Q: A tyrosine juts from a loop at the binding site of this target, a surface-adhesin protein E-like domain-containing protein from Acinetobacter.

The target reads: MSRVFLALILCSVCSVQASEWEYLGETNEFKYELDKQAIRKVATGYSTVGNNVTQFWVKKVVINDLSKDGLGIGDHTKTLLHINCNADLLGFKTEIKYKGTRVIDSYTAPYVKMEPIVPDTIGSSLAKVICN

The starting nanobody reads: QVQLQESGGGLVQPGGSLRLSCAASGRTFGILAMSWFRQAPGKEREFVAVAQVIKGRTFYADSVQGRFTVSRDDAKNTVYLQMNSLKPEDTAVYYCAIDLEDDDSPEFAYWGQGTQVTVSS

Predicted starting complex, target first:
């Protein structure tokens, strides 16, 4: 007696390896999520000397069709950020734009410019979650 | 497990030119940017140039703008730095760096071993 359906069931399970995105908040145009599994310490800037900062990914999902950058509802960007919890500084390193699952653009900053975290912004919400 | 190999460094007179190459091998999926940095003795490593992969945009440090050109050969996963009008201040070890979408390194980027450029008469 053949057990053909058993092989198909096993194959469908092997694709689960995705990051786990946690809801951070919304604006009228975007939903923001954090990849809690990709939070890690990295060296500051491009020097091997200096204090480590915390690196993490934020996903920004289009929820309103006002975008003019080629992204529609359900498309997203991922932003790689650095935070210095001791100094309350936040910096931008990389942005990747997705149409569905396809990368359509990316940008890596020449250096991470660390700036003060502005109260009552997504940055301050990130600080509460990351630096807690 | 990405490996970077720089080449093309050497000794050159002021006003001369050199072309650096950096080839990436191993796990090269998801390369977002390929960059050049340099470090002179007693100084911190500094940015020189970057080639963005998706739209091919390039950016340069002010100190090299107009003299240096970064380019890529996508088929070979290779970035180049054409250095013209070289000055003694350009003397440094030049490092290649790449940024990966799925980066598991504890460092800021994957780094090459460096190639020495010396500008001296």
């Amino acid at each position: 007696m053949s057990r053909v359906f058993l092989a198909l069931i096993l194959c469908s399970v092997c694709s689960v390896q995705a990051s786990e995105w946690e809801y951070l908040g919304e604006t009228n145009e975007f939903k923001y999520e954090l990849d809690k599994q990709a939070i890690r310490k990295v060296a500051t800037g491009y020097s091997t000397v200096g204090n480590n900062v915390t690196q993490f990914w934020v996903k920004k999902v289009v929820i309103n069709d006002l975008s003019k950058d080629g992204l529609g509802i359900g498309d997203h960007t991922k932003t790689l950020l650095h935070i210095n919890c001791n100094a309350d500084l936040l910096g931008f390193k990389t942005e990747i734009k997705y149409k569905g699952t396809r990368v359509i653009d990316s940008y890596t900053a020449p250096y991470v410019k660390m700036e003060p975290i502005v109260p009552d912004t997504i940055g301050s919400s990130l600080a509460k979650v990351i630096c807690n | 497990q990405v490996q970077l190999q720089e080449s093309g460094g050497g000794l050159v007179q002021p006003g001369g030119s050199l072309r650096l190459s950096c080839a990436a091998s191993g796990r090269t999926f998801g390369i977002l940017a390929m960059s050049w940095f340099r470090q002179a003795p007693g100084k911190e490593r500094e940015f020189v140039a970057v080639a963005q992969v998706i739209k091919g945009r390039t950016f340069y440090a002010d100190s090299v703008q107009g003299r240096f050109t970064v380019s890529r050969d996508d088929a070979k996963n290779t970035v180049y730095l054409q250095m013209n009008s070289l000055k003694p201040e350009d003397t440094a070890v030049y490092y290649c760096a790449i940024d990966l979408e799925d980066d598991d390194s504890p460092e800021f980027a994957y780094w090459g071993q460096g190639t020495q450029v010396t500008v001296s008469s």

Numbering each chain sequentially, without an antibody scheme, how do they meet?

A: Every structure and binding effect here is computed, not measured. That tyrosine, target Y46, touches binder F37, F108 and W111. The binder's CDR2 loop follows the target strand from V103 to T108, while CDR3 reaches target K93 and Y98. This design is our first reference, meaning the best so far.

Q: Does the L32F+F59L variant retain, exceed or fall short of the reference's binding?

A: It is predicted to fall far short. In the reference, CDR1's L32 rests on target I96, and CDR2's F59 on target Y107. The variant cannot be placed reliably, so the added bulk, the lost ring or both could be responsible.

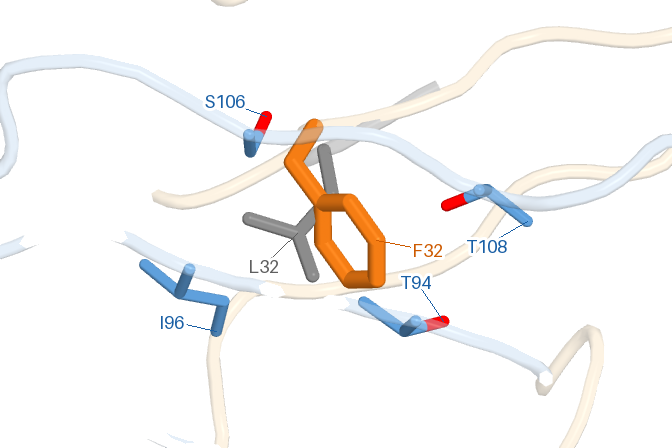
L32F is overlaid on the earlier pose near target I96 and S106, with the old side chain gray, the new one orange and target residues blue. These views use one predicted model apiece and draw its polar contacts as dashes; the text goes by what most predictions agree on, which may be fewer bonds.

Q: Is F108I likely to make the binder stickier?

A: No, it is predicted to be less sticky. This CDR3 ring lies against target Y46 and K93. A smaller, branched isoleucine may cover them less well, though its position is uncertain.

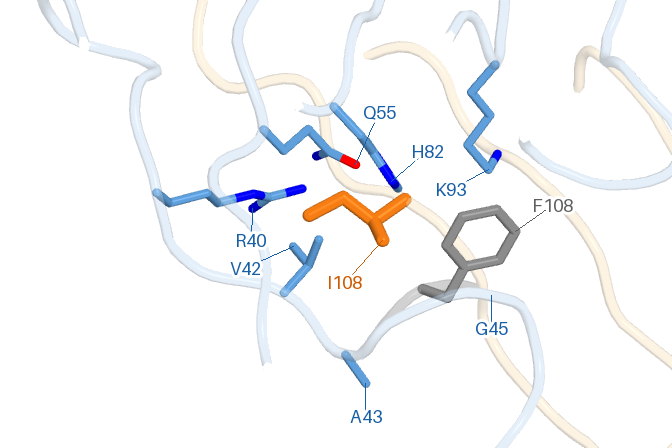
F108I is overlaid on the earlier pose near target R40, V42 and K93.

Q: Is K55G+E101D a tighter or a looser binder?

A: Much looser, by prediction, with no dependable pose. CDR2's K55 forms a salt bridge with target D105, and CDR3's E101 hydrogen-bonds to target Y98. Glycine removes the positive charge and aspartate shortens the acid's reach, so both links may suffer.

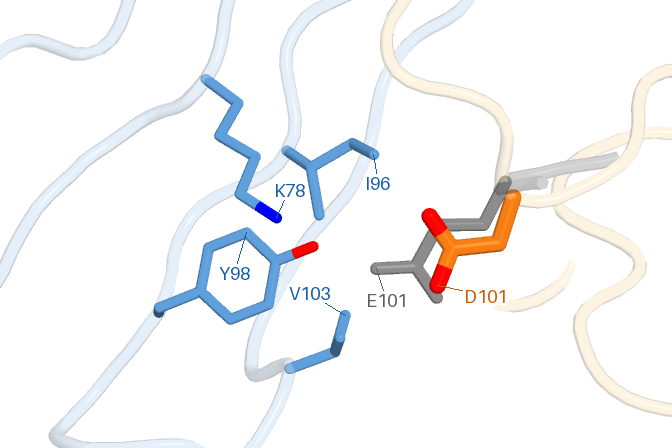
E101D is set on the earlier pose beside target K78, I96 and Y98.

Q: With Q52M+K55R, should we expect improvement?

A: No, expect a decline. CDR2's Q52 touches target Y107 and T108 and hydrogen-bonds to the latter's backbone. Methionine lacks the amide for that, while arginine keeps the charge facing target D105 but changes its shape. The new arrangement is unclear, and neither swap can be singled out.

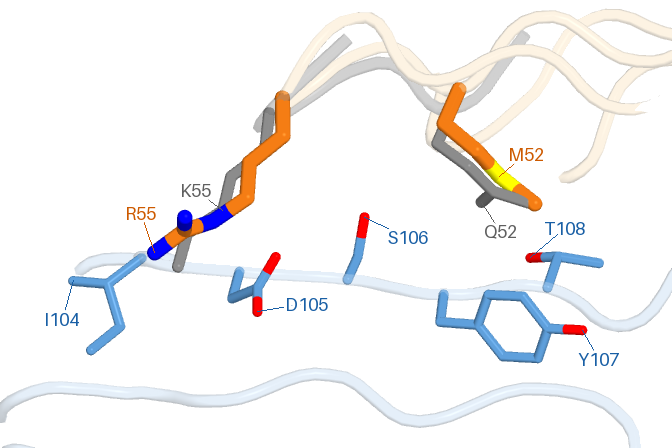
Q52M and K55R appear with the target strand from I104 to T108.

Q: How does Q52L alone compare with the reference?

A: Its computed binding falls far short. Leucine is close to glutamine in size, but its side chain cannot hydrogen-bond to the backbone of target T108. That suggests the bond matters, although no trustworthy pose confirms it.

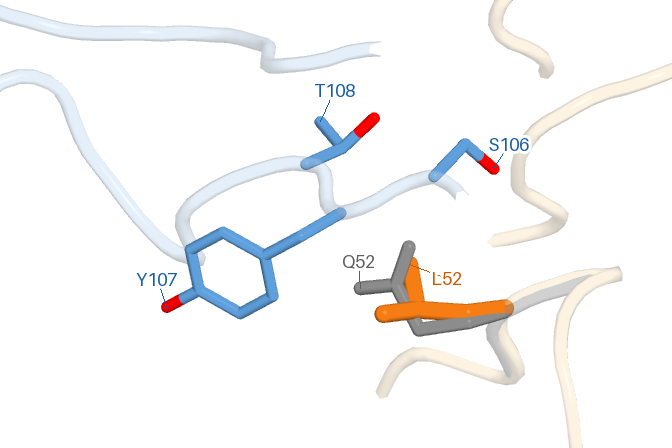
Q52L is laid onto the earlier pose by target S106, Y107 and T108.

Q: Would F59K make it stickier?

A: No, likely less sticky in the model. A flexible, charged chain replaces the ring against target Y107. The variant's placement is unresolved, but losing aromatic packing is a plausible cost.

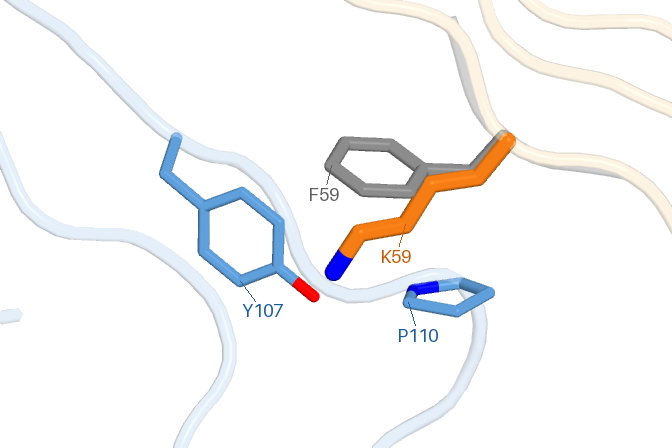
F59K is superimposed on the earlier pose near target Y107 and P110.

Q: Is K55G by itself tighter or looser?

A: Looser, as predicted without a settled pose. Glycine has no side chain to pair with target D105 and may make CDR2 floppier. The decline is smaller than for K55G+E101D, suggesting that E101D adds harm in that pair.

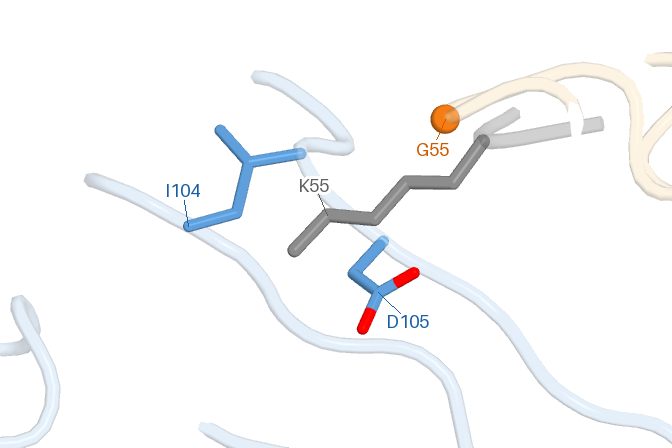
K55G is shown beside target I104 and D105.

Q: If we introduce A97M, should the binder improve?

A: Yes, improvement is expected. A97, at the base of CDR3, has no lasting target contact, whereas methionine reaches target Y46 and plausibly fills a gap. Binder F108 leaves target Y46 and K93, but binder P106 meets target A38, and binder E101 and E107 gain salt bridges to target K78 and R40, respectively. The benefit may lie in this wider rearrangement. A97M joins the reference.

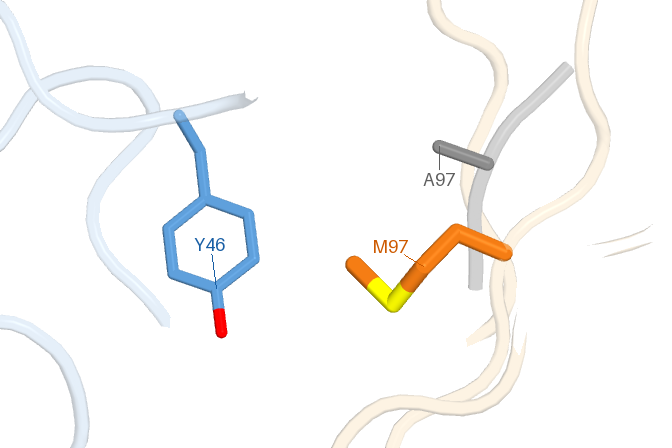
A97M is shown with target Y46.

Q: Does P106T retain, exceed or fall short of that reference's binding?

A: It is predicted to retain about the same binding. This CDR3 proline touches target A38. Threonine adds target Q37, while binder M97 loses target Y46, perhaps an even trade. The swap is not kept.

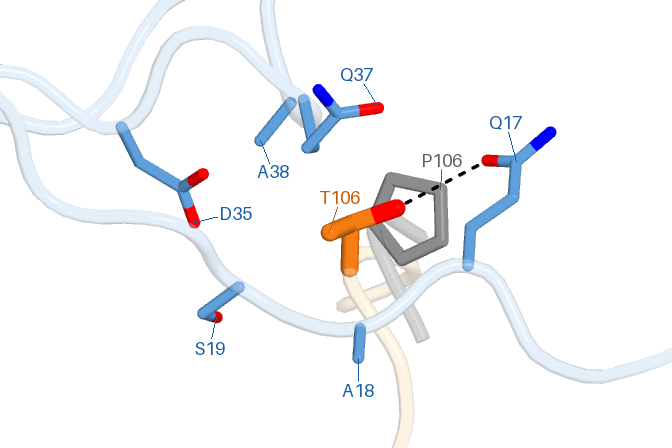
P106T appears near target D35, Q37 and A38.

Q: Is K55N likely to be stickier?

A: No, expect it to be less sticky. Asparagine replaces the salt bridge to target D105 with hydrogen bonds to that residue and the backbone of target S106. Binder R57 loses its own links to both, and binder M97 leaves target Y46. Neutral bonds seem a poor substitute for the charged pairs.

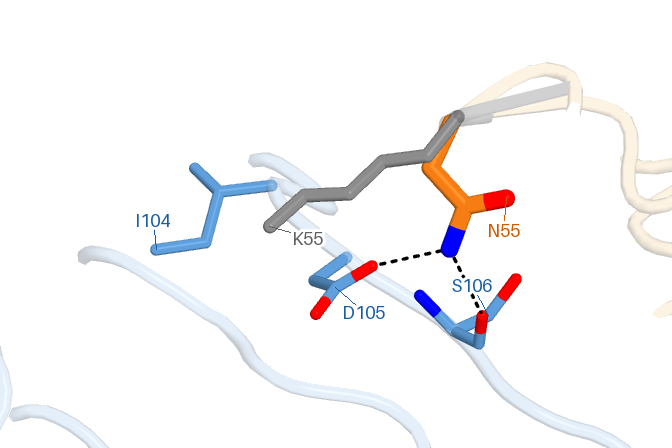
K55N is drawn with target I104, D105 and S106.

Q: Is L32M+K55I tighter or looser than the reference?

A: Looser in the prediction, and the binder shifts. Its residue 32 moves from target I96 and S106 to T108. Isoleucine lies against target V103, D105 and S106 without a salt bridge. Framework contacts form with target P110 and Y111, but binder I54 loses target V103 and D105. The two swaps' effects cannot be separated.

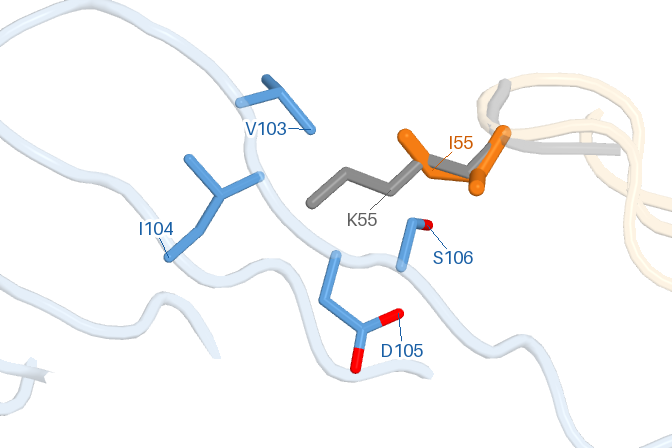
K55I appears along target V103 to S106, with the old binder laid onto the new pose.

Q: Should we expect F59I to help?

A: No, expect a decline. Isoleucine keeps contact with target Y107 and adds P110, yet binder L32, I54 and K55 lose packing on target S106, V103 and D105, respectively. The phenyl ring may seat the binder better along this strand.

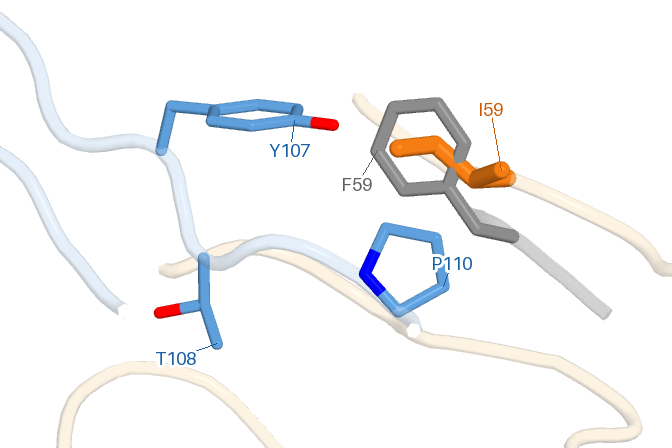
F59I is shown with target Y107, T108 and P110.

Q: Where does Q52W+E101Y stand against the reference?

A: Its predicted binding falls far short. Tryptophan keeps a hydrogen bond to the backbone of target T108. Tyrosine trades glutamate's salt bridge to target K78 and bond to Y98 for packing on target W57, K78 and I96 and a hydrogen bond to K78. Binder F59 and F108 lose target Y107 and I96, respectively, so the larger rings may displace their neighbours.

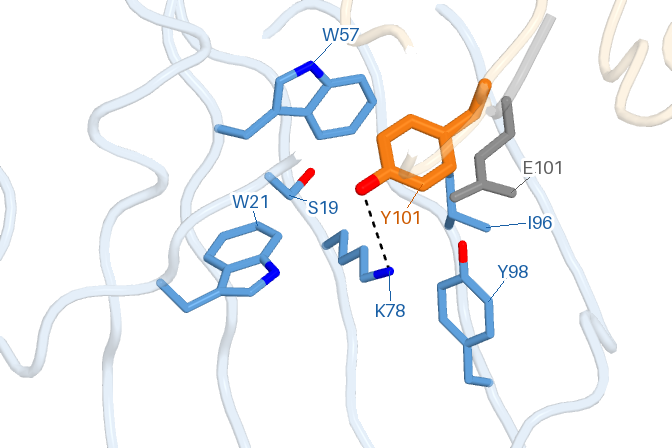
E101Y sits among target W57, K78, I96 and Y98.

Q: Would P106T+A109E make the binder stickier?

A: Yes, it is predicted to be stickier. CDR3's A109 has no stable partner, but glutamate forms a salt bridge with target K93. Threonine keeps proline's contact with target A38, adds Q17, A18 and Q37, and bonds backbone to backbone with Q17. Since P106T alone changes little, A109E probably drives the gain, though the two may cooperate. Both enter the reference.

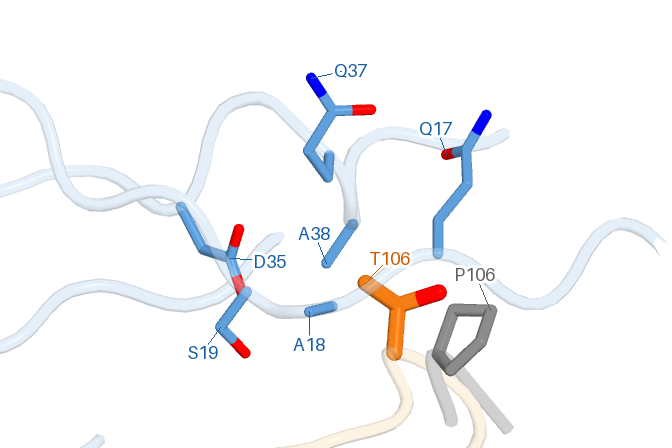
P106T is drawn near target Q17, A18, Q37 and A38.

Q: Is R57S+D104E tighter or looser?

A: Far looser, as modelled. CDR2's R57 pairs with target D105 and bonds to the backbone of target S106. Serine does neither, and binder K55 loses its salt bridge too. In CDR3, either acid at 104 only grazes target V16 to A18. R57S is thus the likelier cause, though no variant isolates it.

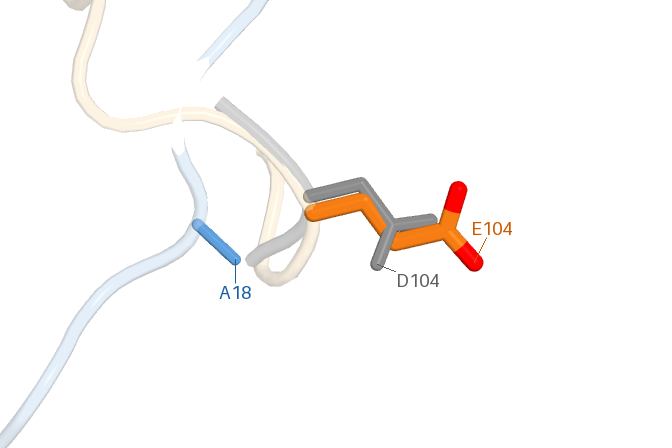
D104E is shown beside target A18.

Q: If we introduce Q52R, should we expect improvement?

A: No, expect a steep decline. Glutamine bonds to the backbone of target T108, and the longer, charged arginine may not fit that spot. Its contacts cannot be assigned with confidence.

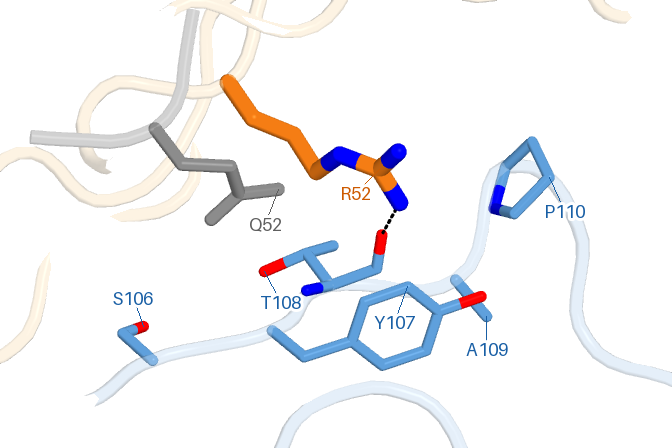
Q52R appears along target S106 to P110.

Q: Does E101L+F108T retain, exceed or fall short of the reference's binding?

A: It exceeds it in the prediction. Leucine gives up glutamate's links to target K78 and Y98 and only brushes W57 and I96. Threonine loses the ring's contacts with target W57, T94 and I96. Those losses do not explain a gain, but the binder also shifts: its A33 meets target T108, and its F37 and V50 meet target P110, while its L32 leaves target I96 and S106. The pair may permit better overall seating, and both swaps are kept.

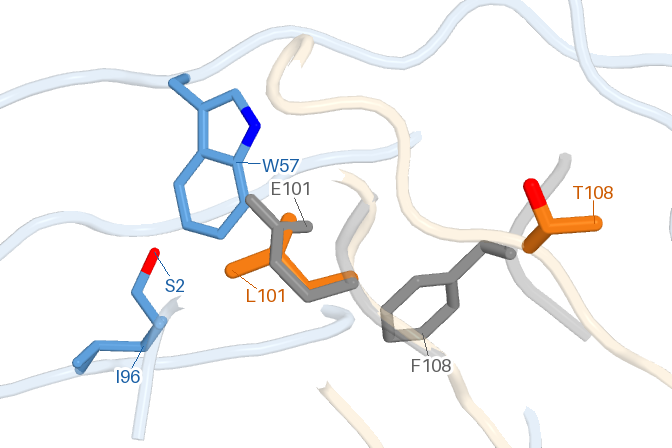
E101L and F108T appear near target W57 and I96, with the old binder laid onto the new pose.

Q: Is I54L+L101T likely to be stickier?

A: No, it is computed to be less sticky. At CDR2 position 54, leucine keeps target D105 and S106 but loses V103. Threonine drops the faint contact with target W57 and I96. Binder K55 regains its salt bridge, while binder D104 loses a backbone hydrogen bond to target R40. Reduced nonpolar contact at either position could explain the decline.

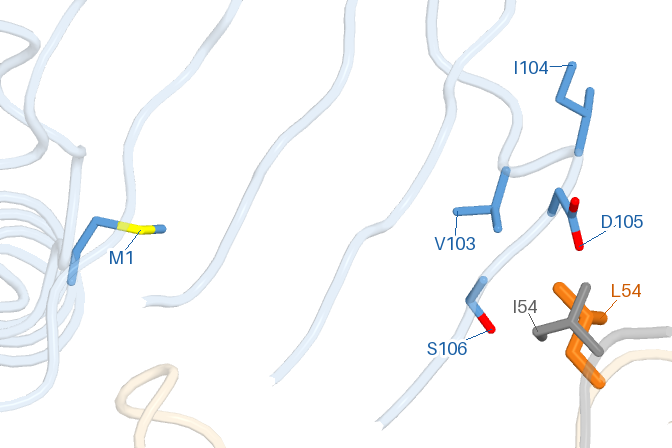
I54L is shown along target V103 to S106.

Q: Which design is best overall?

A: The one carrying A97M+E101L+P106T+F108T+A109E, which is predicted to bind far better than the start and has a confidently modelled interface.

Its sequence is: QVQLQESGGGLVQPGGSLRLSCAASGRTFGILAMSWFRQAPGKEREFVAVAQVIKGRTFYADSVQGRFTVSRDDAKNTVYLQMNSLKPEDTAVYYCMIDLLDDDSTETEYWGQGTQVTVSS

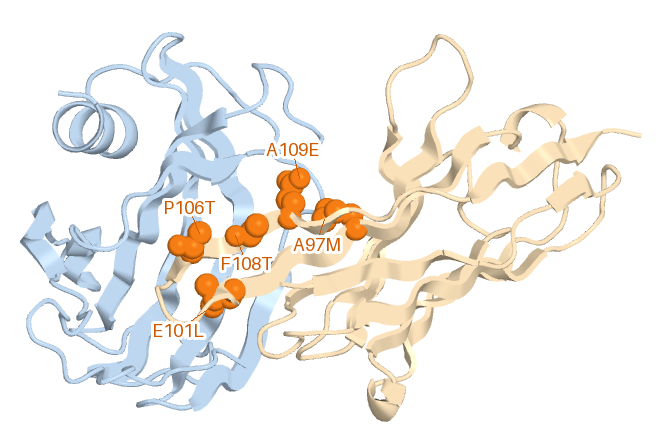
The whole final complex shows the target in pale blue and the binder in pale orange, with side chains that differ from the start as orange spheres.

Q: What does this target want from a binder?

A: The predictions favor a CDR2 matched to the target strand from V103 to T108: glutamine at 52 for the backbone hydrogen bond, isoleucine at 54 for packing, positive residues at 55 and 57 near target D105, and phenylalanine at 59 against target Y107. Hydrophobic binder residues F37, F47, V50 and M97 gather around target P110, with F37 also meeting target Y46.

In CDR3, they favor acids at 99 and 109 for target K93 and, as a pair, leucine at 101 with threonine at 108. They disfavor replacing binder Q52, removing CDR2's positive charges or giving up the ring at 59. Extra contacts at one position appear to be worth little when neighbouring residues lose theirs along the target strand.